Substitutions in a nanobody designed against an antibiotic biosynthesis monooxygenase

The target is an antibiotic biosynthesis monooxygenase from Alcaligenaceae.

Target sequence, possibly one domain of the protein: MFVNLIYFPEIKKGKEEAFLAWFDESNRRLSSFPGFVRRTLLEPVSAGQYVGLIEHASKKTFMDMHHSPTQAELRMLGRSIFDGEPDPQFYEIVRGV

Starting nanobody binder, numbered sequentially along its chain: QVQLVESGGGLVQAGGSLRLSCAASGSISSINIMGWYRQAPGKQRELVAAITSGGRTNYADSVKGRFTISRDNAKNTVYLQMNSLKPGDTAVYYCNLLKFEDFPYKNYWGQGTQVTVSS

Folding the sequences together gives this model.
Amino acid sequence: MFVNLIYFPEIKKGKEEAFLAWFDESNRRLSSFPGFVRRTLLEPVSAGQYVGLIEHASKKTFMDMHHSPTQAELRMLGRSIFDGEPDPQFYEIVRGV
Amino acid sequence: QVQLVESGGGLVQAGGSLRLSCAASGSISSINIMGWYRQAPGKQRELVAAITSGGRTNYADSVKGRFTISRDNAKNTVYLQMNSLKPGDTAVYYCNLLKFEDFPYKNYWGQGTQVTVSS
Repeated sequence: MFVNLIYFPEIKKGKEEAFLAWFDESNRRLSSFPGFVRRTLLEPVSAGQYVGLIEHASKKTFMDMHHSPTQAELRMLGRSIFDGEPDPQFYEIVRGV
Repeated sequence: QVQLVESGGGLVQAGGSLRLSCAASGSISSINIMGWYRQAPGKQRELVAAITSGGRTNYADSVKGRFTISRDNAKNTVYLQMNSLKPGDTAVYYCNLLKFEDFPYKNYWGQGTQVTVSS
């Protein structure tokens, strides 16, 4: 199982509700792609950044979604929300319960 | 490698119009985002308008209804038609291309073109 932990930069002043709505819309549009497993937004318990936890069946299915016109539109819309760029980190699950 | 060259800036009276162009050259993915950002002295760079290679657009609230972004994919060129210009639109305008490859994404920036709106 392929995992993307995407670290979101600081959200522009007054844009937190727009960010939450944007993430929900991203979930709606991206959940129909082959290999989709789950998309979860993690709020920091203390000071820190929001983190998106994105799970796909494989790297291939994730990259097919990632290179789609749908993802490009969502990425473009997100640029009005952040002070900076989201930082994706990729993992494979090797152990779990 | 991607190179971006802006043109079309200048001095204009309030209420006037300008059209910016930005030509992209080099290794450009078929799925990409091109756009315009602006930066006034002492301010942070801010999004003005963006357009996907598929033609979907997004605008800053401050320019909606006055500015129009368009692109010619055959020429890898993006345009910004700026109408009803206000002194608050005075800034250096930067072309941006976000290239979609394997992570991380790559941002490319032009050198900027000055737009000055006199009252």

All structures and effects described here are computed predictions, and none has been confirmed by experiment.

The first variant gives the binder phenylalanine in place of Ile31, threonine in place of Asn58 and glutamate in place of Asn96. Against the starting design, the predicted effect is strongly negative. Originally, Ile31 in CDR1 grazes the target, Asn58 in CDR2 rests on target Met76 and Leu77, and Asn96 in CDR3 hydrogen-bonds to target Arg79. The variant cannot be placed reliably, so its contacts offer no explanation.

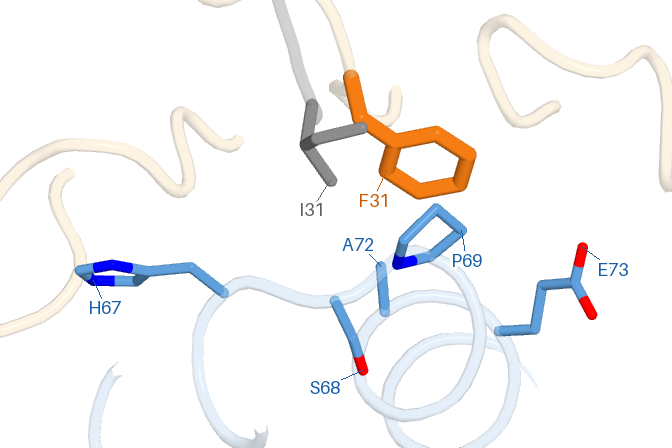
Phenylalanine in place of binder Ile31 is shown near target His67, Pro69 and Ala72, with the old side chain gray, the new one orange and target residues blue. Throughout, dashed lines are the polar contacts of just the one model drawn; some don't hold up in repeat predictions, and the text doesn't count them.

Next come three CDR3 substitutions: tyrosine in place of Leu98, leucine in place of Phe103 and tryptophan in place of Tyr105. The predicted effect is large and positive, making this the running best. Tyr98 keeps the packing against target Arg75 and Arg79 and adds a hydrogen bond to Arg75. Leu103 stays among target Phe62, Met63 and Phe90 and reaches Lys59, while Trp105 spans target His66, Ala72 and Arg75. Aromatic rings with polar groups plausibly suit this partly charged surface, and flexible leucine the hydrophobic patch, but their contributions cannot be separated.

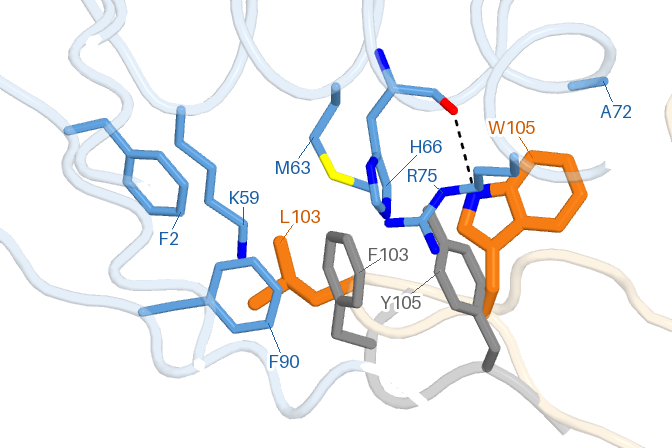
Leucine in place of binder Phe103 and tryptophan in place of Tyr105 appear with target Met63, His66, Arg75 and Phe90.

With leucine in place of Thr52, tyrosine in place of Asn96 and histidine in place of Phe100, the predicted effect is strongly negative. Each new side chain touches more of the target: binder Leu52, for example, adds target Ala72 and Glu73. Meanwhile, binder Asp102 and Leu103 lose backbone hydrogen bonds to target His67 and His66, respectively. The extra packing may come at the expense of how CDR3 sits.

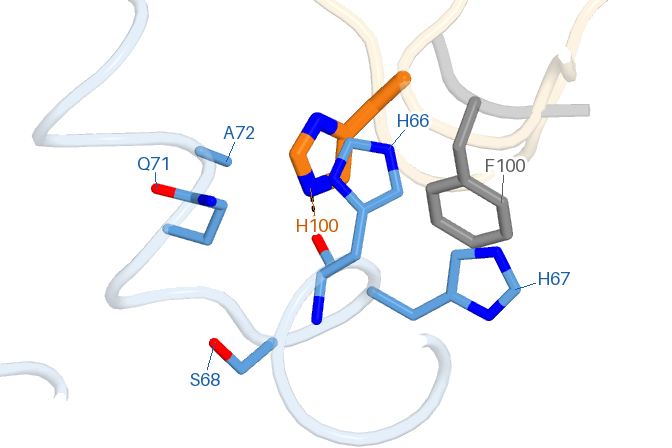
Histidine in place of binder Phe100 is drawn with target His66, His67, Gln71 and Ala72.

Threonine in place of Ile33, isoleucine in place of Tyr98 and phenylalanine in place of Leu103 together have a large negative predicted effect. No dependable arrangement of the complex emerges. In the running best, Ile33 lies against target Ala72, Arg75 and Met76, where a smaller, polar threonine may pack less well. Isoleucine also cannot supply binder Tyr98's hydrogen bond to target Arg75.

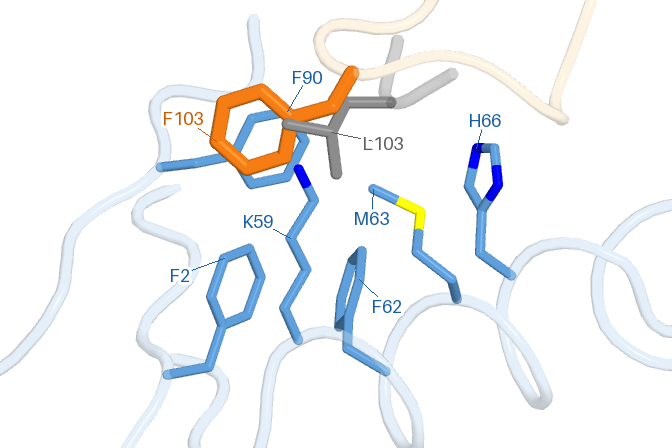
Phenylalanine in place of binder Leu103 is shown with target Phe62, Met63 and Phe90.

Another variant carries valine in place of Arg56, tyrosine in place of Phe100 and tyrosine in place of Trp105. Its predicted effect is negative. Val56 in CDR2 still touches target Glu73 but cannot form arginine's salt bridge. Both new tyrosines contact target His66 and Arg75, while binder Tyr98 loses its packing against that arginine, suggesting that the rings compete for the same surface.

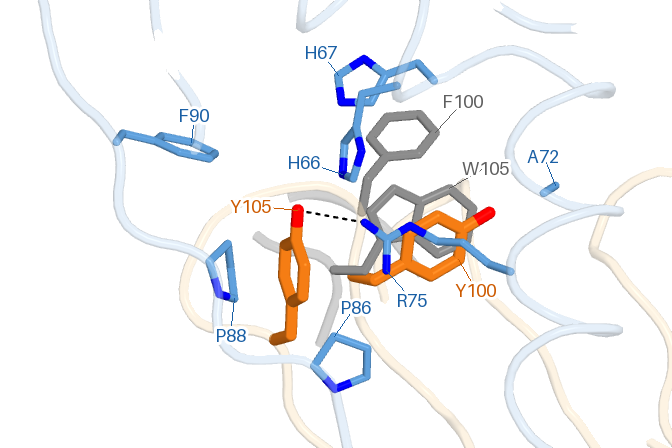
Tyrosines in place of binder Trp105 and Phe100 appear with target His66, Ala72, Arg75 and Pro88.

For leucine in place of Ile33, leucine in place of Ile51 and phenylalanine in place of Leu103, the predicted effect is strongly negative. The binder's placement becomes uncertain, although all three positions stay hydrophobic and Ile51 only grazes target Met76 beforehand. Side-chain shape may matter, but the cause is unresolved, since the starting design accommodates Phe103.

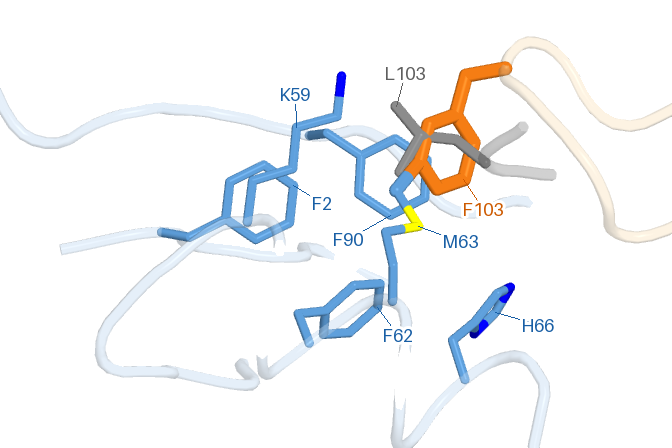
Target Lys59, Phe62, Met63 and Phe90 are drawn with phenylalanine in place of binder Leu103.

The next variant has leucine in place of Asn58, glycine in place of Asp102 and leucine in place of Pro104. The predicted effect is positive, and all three are carried forward. Leu58 covers target Met76 and Leu77 and extends to Ser80, while Leu104 meets target Pro88, where the binder's proline had no consistent contact. Gly102 gives up a backbone hydrogen bond to target His67. Better hydrophobic matching at the two leucines may outweigh that loss.

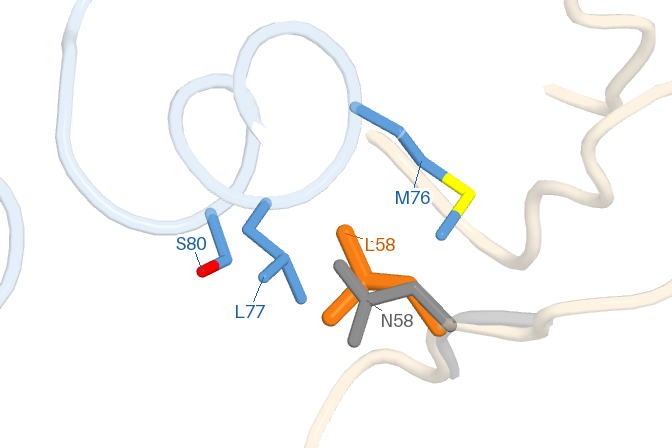
Leucine in place of binder Asn58 is shown with target Met76, Leu77 and Ser80.

Tyrosine in place of Leu103, serine in place of Leu104 and glutamine in place of Asn107 give a negative predicted effect. Tyr103 hydrogen-bonds to target Lys59 but loses leucine's contacts with target Phe2 and Phe62, and Ser104 lets go of target Pro88. Gln107 adds a hydrogen bond to target Glu85. The polar gains apparently fail to repay the lost hydrophobic packing.

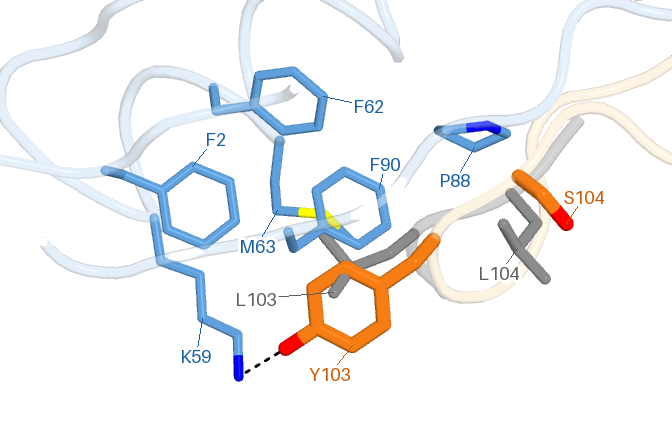
Tyrosine in place of binder Leu103 and serine in place of Leu104 appear with target Lys59, Phe62, Pro88 and Phe90.

When the binder takes isoleucine in place of Ala50, serine in place of Leu58 and glutamine in place of Phe100, the predicted effect is large and negative. There is no trustworthy model of this complex. Judging from the running best, isoleucine could crowd target Met76, while the polar replacements could weaken packing on target Leu77 and Met63.

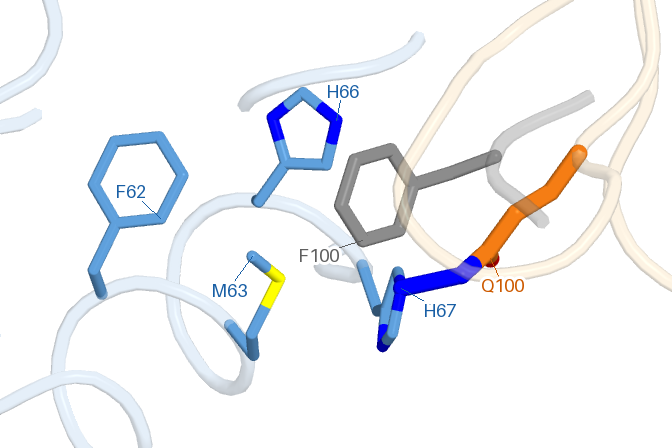
Glutamine in place of binder Phe100 is drawn with target Met63, His66 and His67.

A further variant combines valine in place of Ile33, arginine in place of Leu58 and valine in place of Leu104. Here the predicted effect is strongly negative, and the binder's position is again unresolved. Arginine would bring a charge beside hydrophobic target Met76 and Leu77, and both valines shorten contacting side chains, but no single substitution can be blamed.

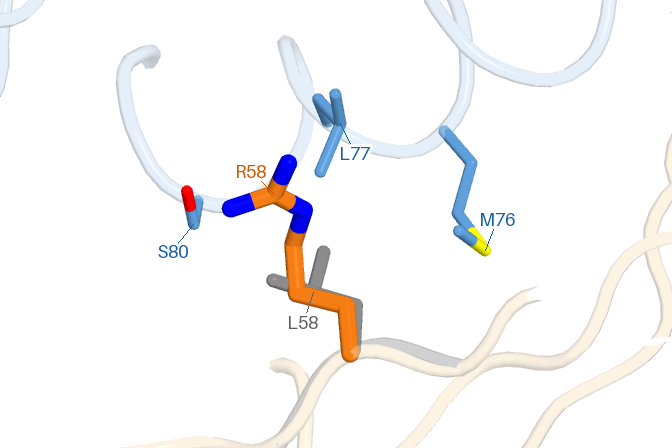
Arginine in place of binder Leu58 is shown with target Met76, Leu77 and Ser80, with the variant laid onto the earlier design's pose.

With glycine in place of Arg56, phenylalanine in place of Leu58 and isoleucine in place of Leu104, the predicted effect is roughly neutral, and the running best stays. Phe58 retains target Met76 and Ser80, and Ile104 retains target Pro88. Gly56 abandons the salt bridge to target Glu73, which suggests that the bridge is dispensable, unless the other substitutions compensate.

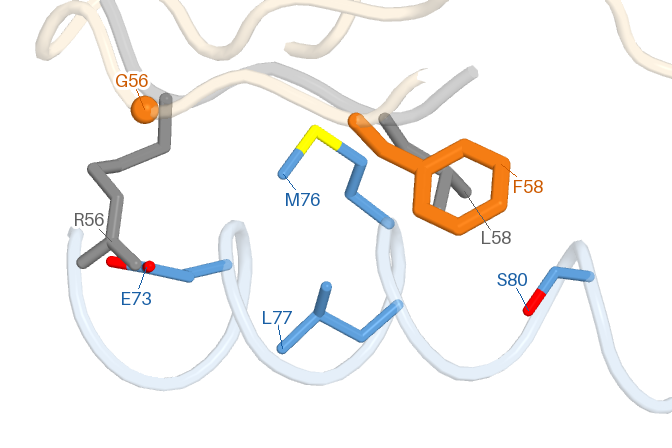
Phenylalanine in place of binder Leu58 and glycine in place of Arg56 appear with target Glu73, Met76, Leu77 and Ser80.

Valine in place of Ile33, serine in place of Arg56 and aspartate in place of Asn107 follow. Their predicted effect is positive, and this variant becomes the running best. Val33 keeps target Ala72 and Met76 but leaves Arg75, and Ser56 exchanges the salt bridge to target Glu73 for a hydrogen bond. Asp107 forms a salt bridge with target Arg79, which loses its hydrogen bond to binder Asn96. The new charge pair may help despite the like charge of nearby target Glu85, as may fresh packing by binder Ile31, Thr52 and Tyr98. Valine at position 33 also belongs to an earlier, unfavorable variant, showing why a group's outcome cannot be assigned to each member.

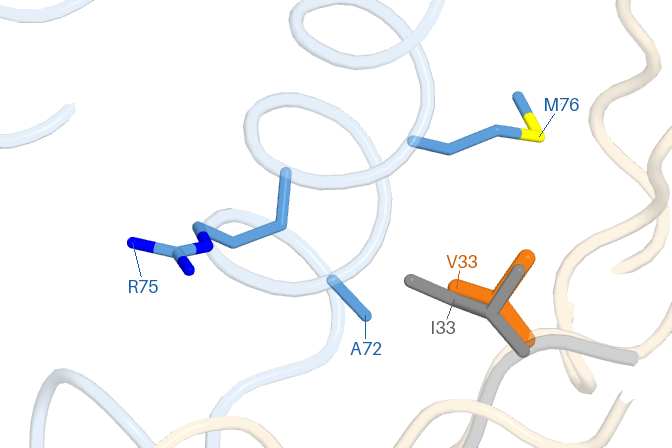
Valine in place of binder Ile33 is drawn with target Ala72, Arg75 and Met76.

For isoleucine in place of Thr52, leucine in place of Tyr98 and proline in place of Phe100, the predicted effect is negative. Leu98 keeps only target Arg79, losing tyrosine's hydrogen bonds to target Arg75 and Glu85. Pro100 holds target His67 but no longer reaches Met63 or His66. Ile52 gains target Ala72, seemingly too little to offset the removal of both rings.

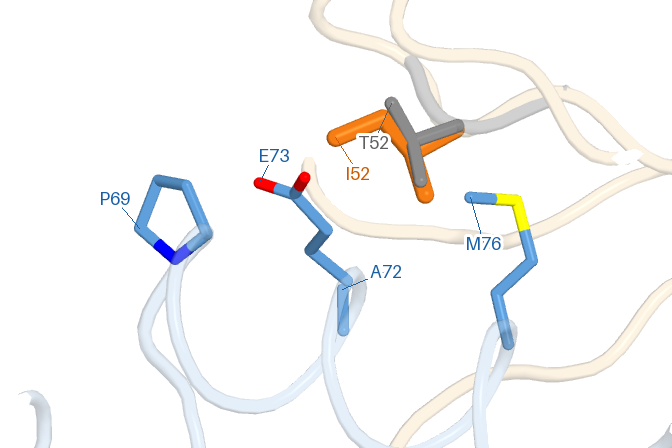
Isoleucine in place of binder Thr52 is shown with target Ala72, Glu73 and Met76.

Phenylalanine in place of Ile31, lysine in place of Tyr98 and glutamate in place of Gly102 produce a strongly negative predicted effect. The binder sits differently, with Lys98 against target Leu77 and neither Phe31 nor Glu102 in consistent contact. Repulsion between lysine and target Arg75 and Arg79 could contribute to the move.

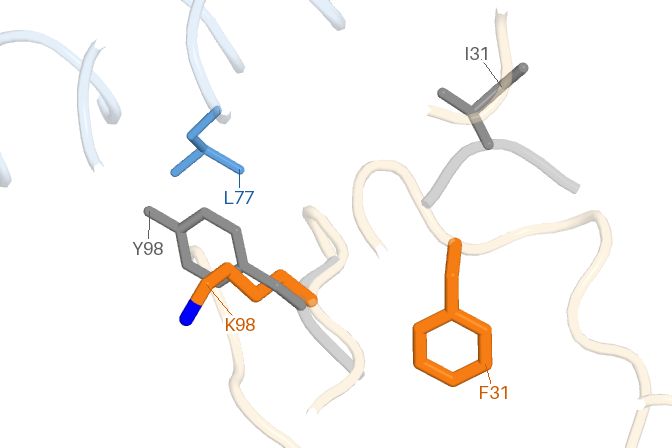
Lysine in place of binder Tyr98 and phenylalanine in place of Ile31 appear with target Leu77, with the old binder laid onto the new pose.

Another variant introduces asparagine in place of Ser56, aspartate in place of Tyr98 and glutamine in place of Leu104. The predicted effect is negative. Asp98 forms salt bridges with target Arg75 and Arg79 but lacks tyrosine's packing on target Arg79 and Glu85. Asn56 loses the hydrogen bond to target Glu73, while Gln104 still meets target Pro88. Matching charges may be an inadequate replacement for a broad aromatic contact.

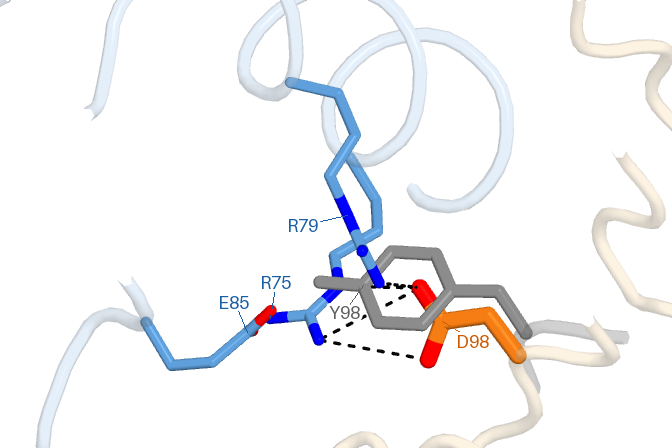
Aspartate in place of binder Tyr98 is drawn with target Arg75, Arg79 and Glu85.

With asparagine in place of Phe100, valine in place of Leu103 and tyrosine in place of Asp107, the predicted effect is large and negative. Asn100 hydrogen-bonds to target His66 and His67 but leaves Met63, and the shorter Val103 misses target Lys59 and Phe62. Tyr107 rests on target Arg79 and hydrogen-bonds to Glu85, but forms no salt bridge. Thinner hydrophobic packing and the lost charge pair may both contribute.

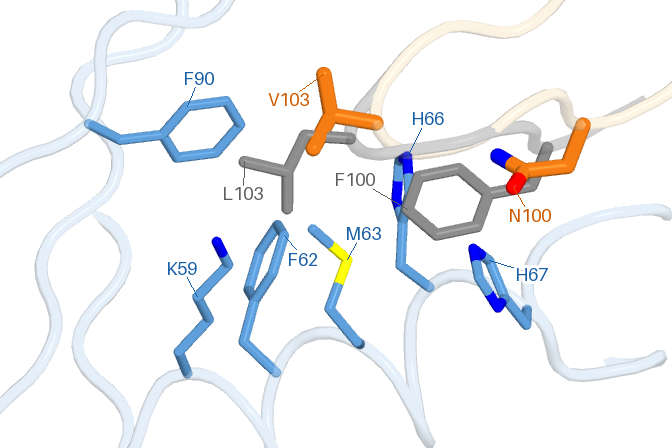
Valine in place of binder Leu103 and asparagine in place of Phe100 appear with target Lys59, Phe62, Met63, His66 and His67.

The best design overall carries Val33, Ser56, Leu58, Tyr98, Gly102, Leu103, Leu104, Trp105 and Asp107. Relative to the start, their combined predicted effect is strongly positive, and the interface is modelled with confidence.

Final binder sequence: QVQLVESGGGLVQAGGSLRLSCAASGSISSINVMGWYRQAPGKQRELVAAITSGGSTLYADSVKGRFTISRDNAKNTVYLQMNSLKPGDTAVYYCNLYKFEGLLWKDYWGQGTQVTVSS

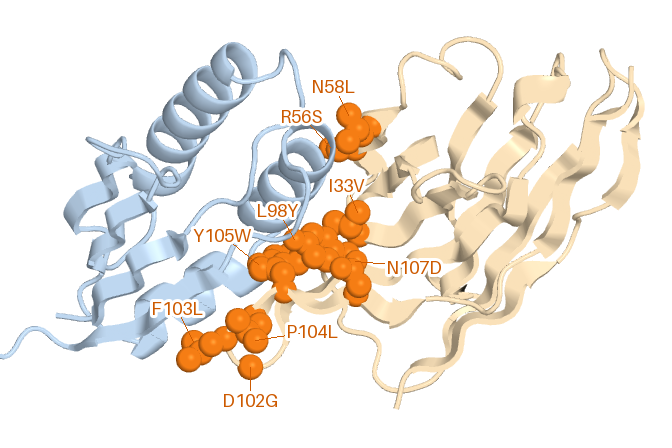
The whole final complex is shown with the target pale blue, the binder pale orange and side chains that differ from the start as orange spheres.

The predictions favor an interface carried largely by CDR3, with aromatic side chains that combine packing and hydrogen bonding: binder Tyr98 across target Arg75, Arg79 and Glu85, and binder Trp105 beside target His66 and Arg75. Around these, they favor hydrophobic contacts, with phenylalanine at binder position 100 over target Met63, His66 and His67, leucine at 103 against target Phe62, Met63 and Phe90, and a leucine-sized side chain at 104 on target Pro88. Aspartate at binder position 107 appears to suit target Arg79, which also hydrogen-bonds to the binder's framework Tyr37.

In the other loops, the favored design surrounds target Met76 with compact binder residues Val33, Ala50 and Thr52 and a hydrophobic residue at 58, and offers target Glu73 a small hydrogen-bond donor at binder position 56. The predictions disfavor variants that replace binder Tyr98, Phe100 or Leu103, enlarge positions 50, 52 or 96, or make 58 or 104 polar. Because every substitution is tested alongside others, these preferences remain inferences, but extra polar contacts repeatedly fail to make up for lost packing.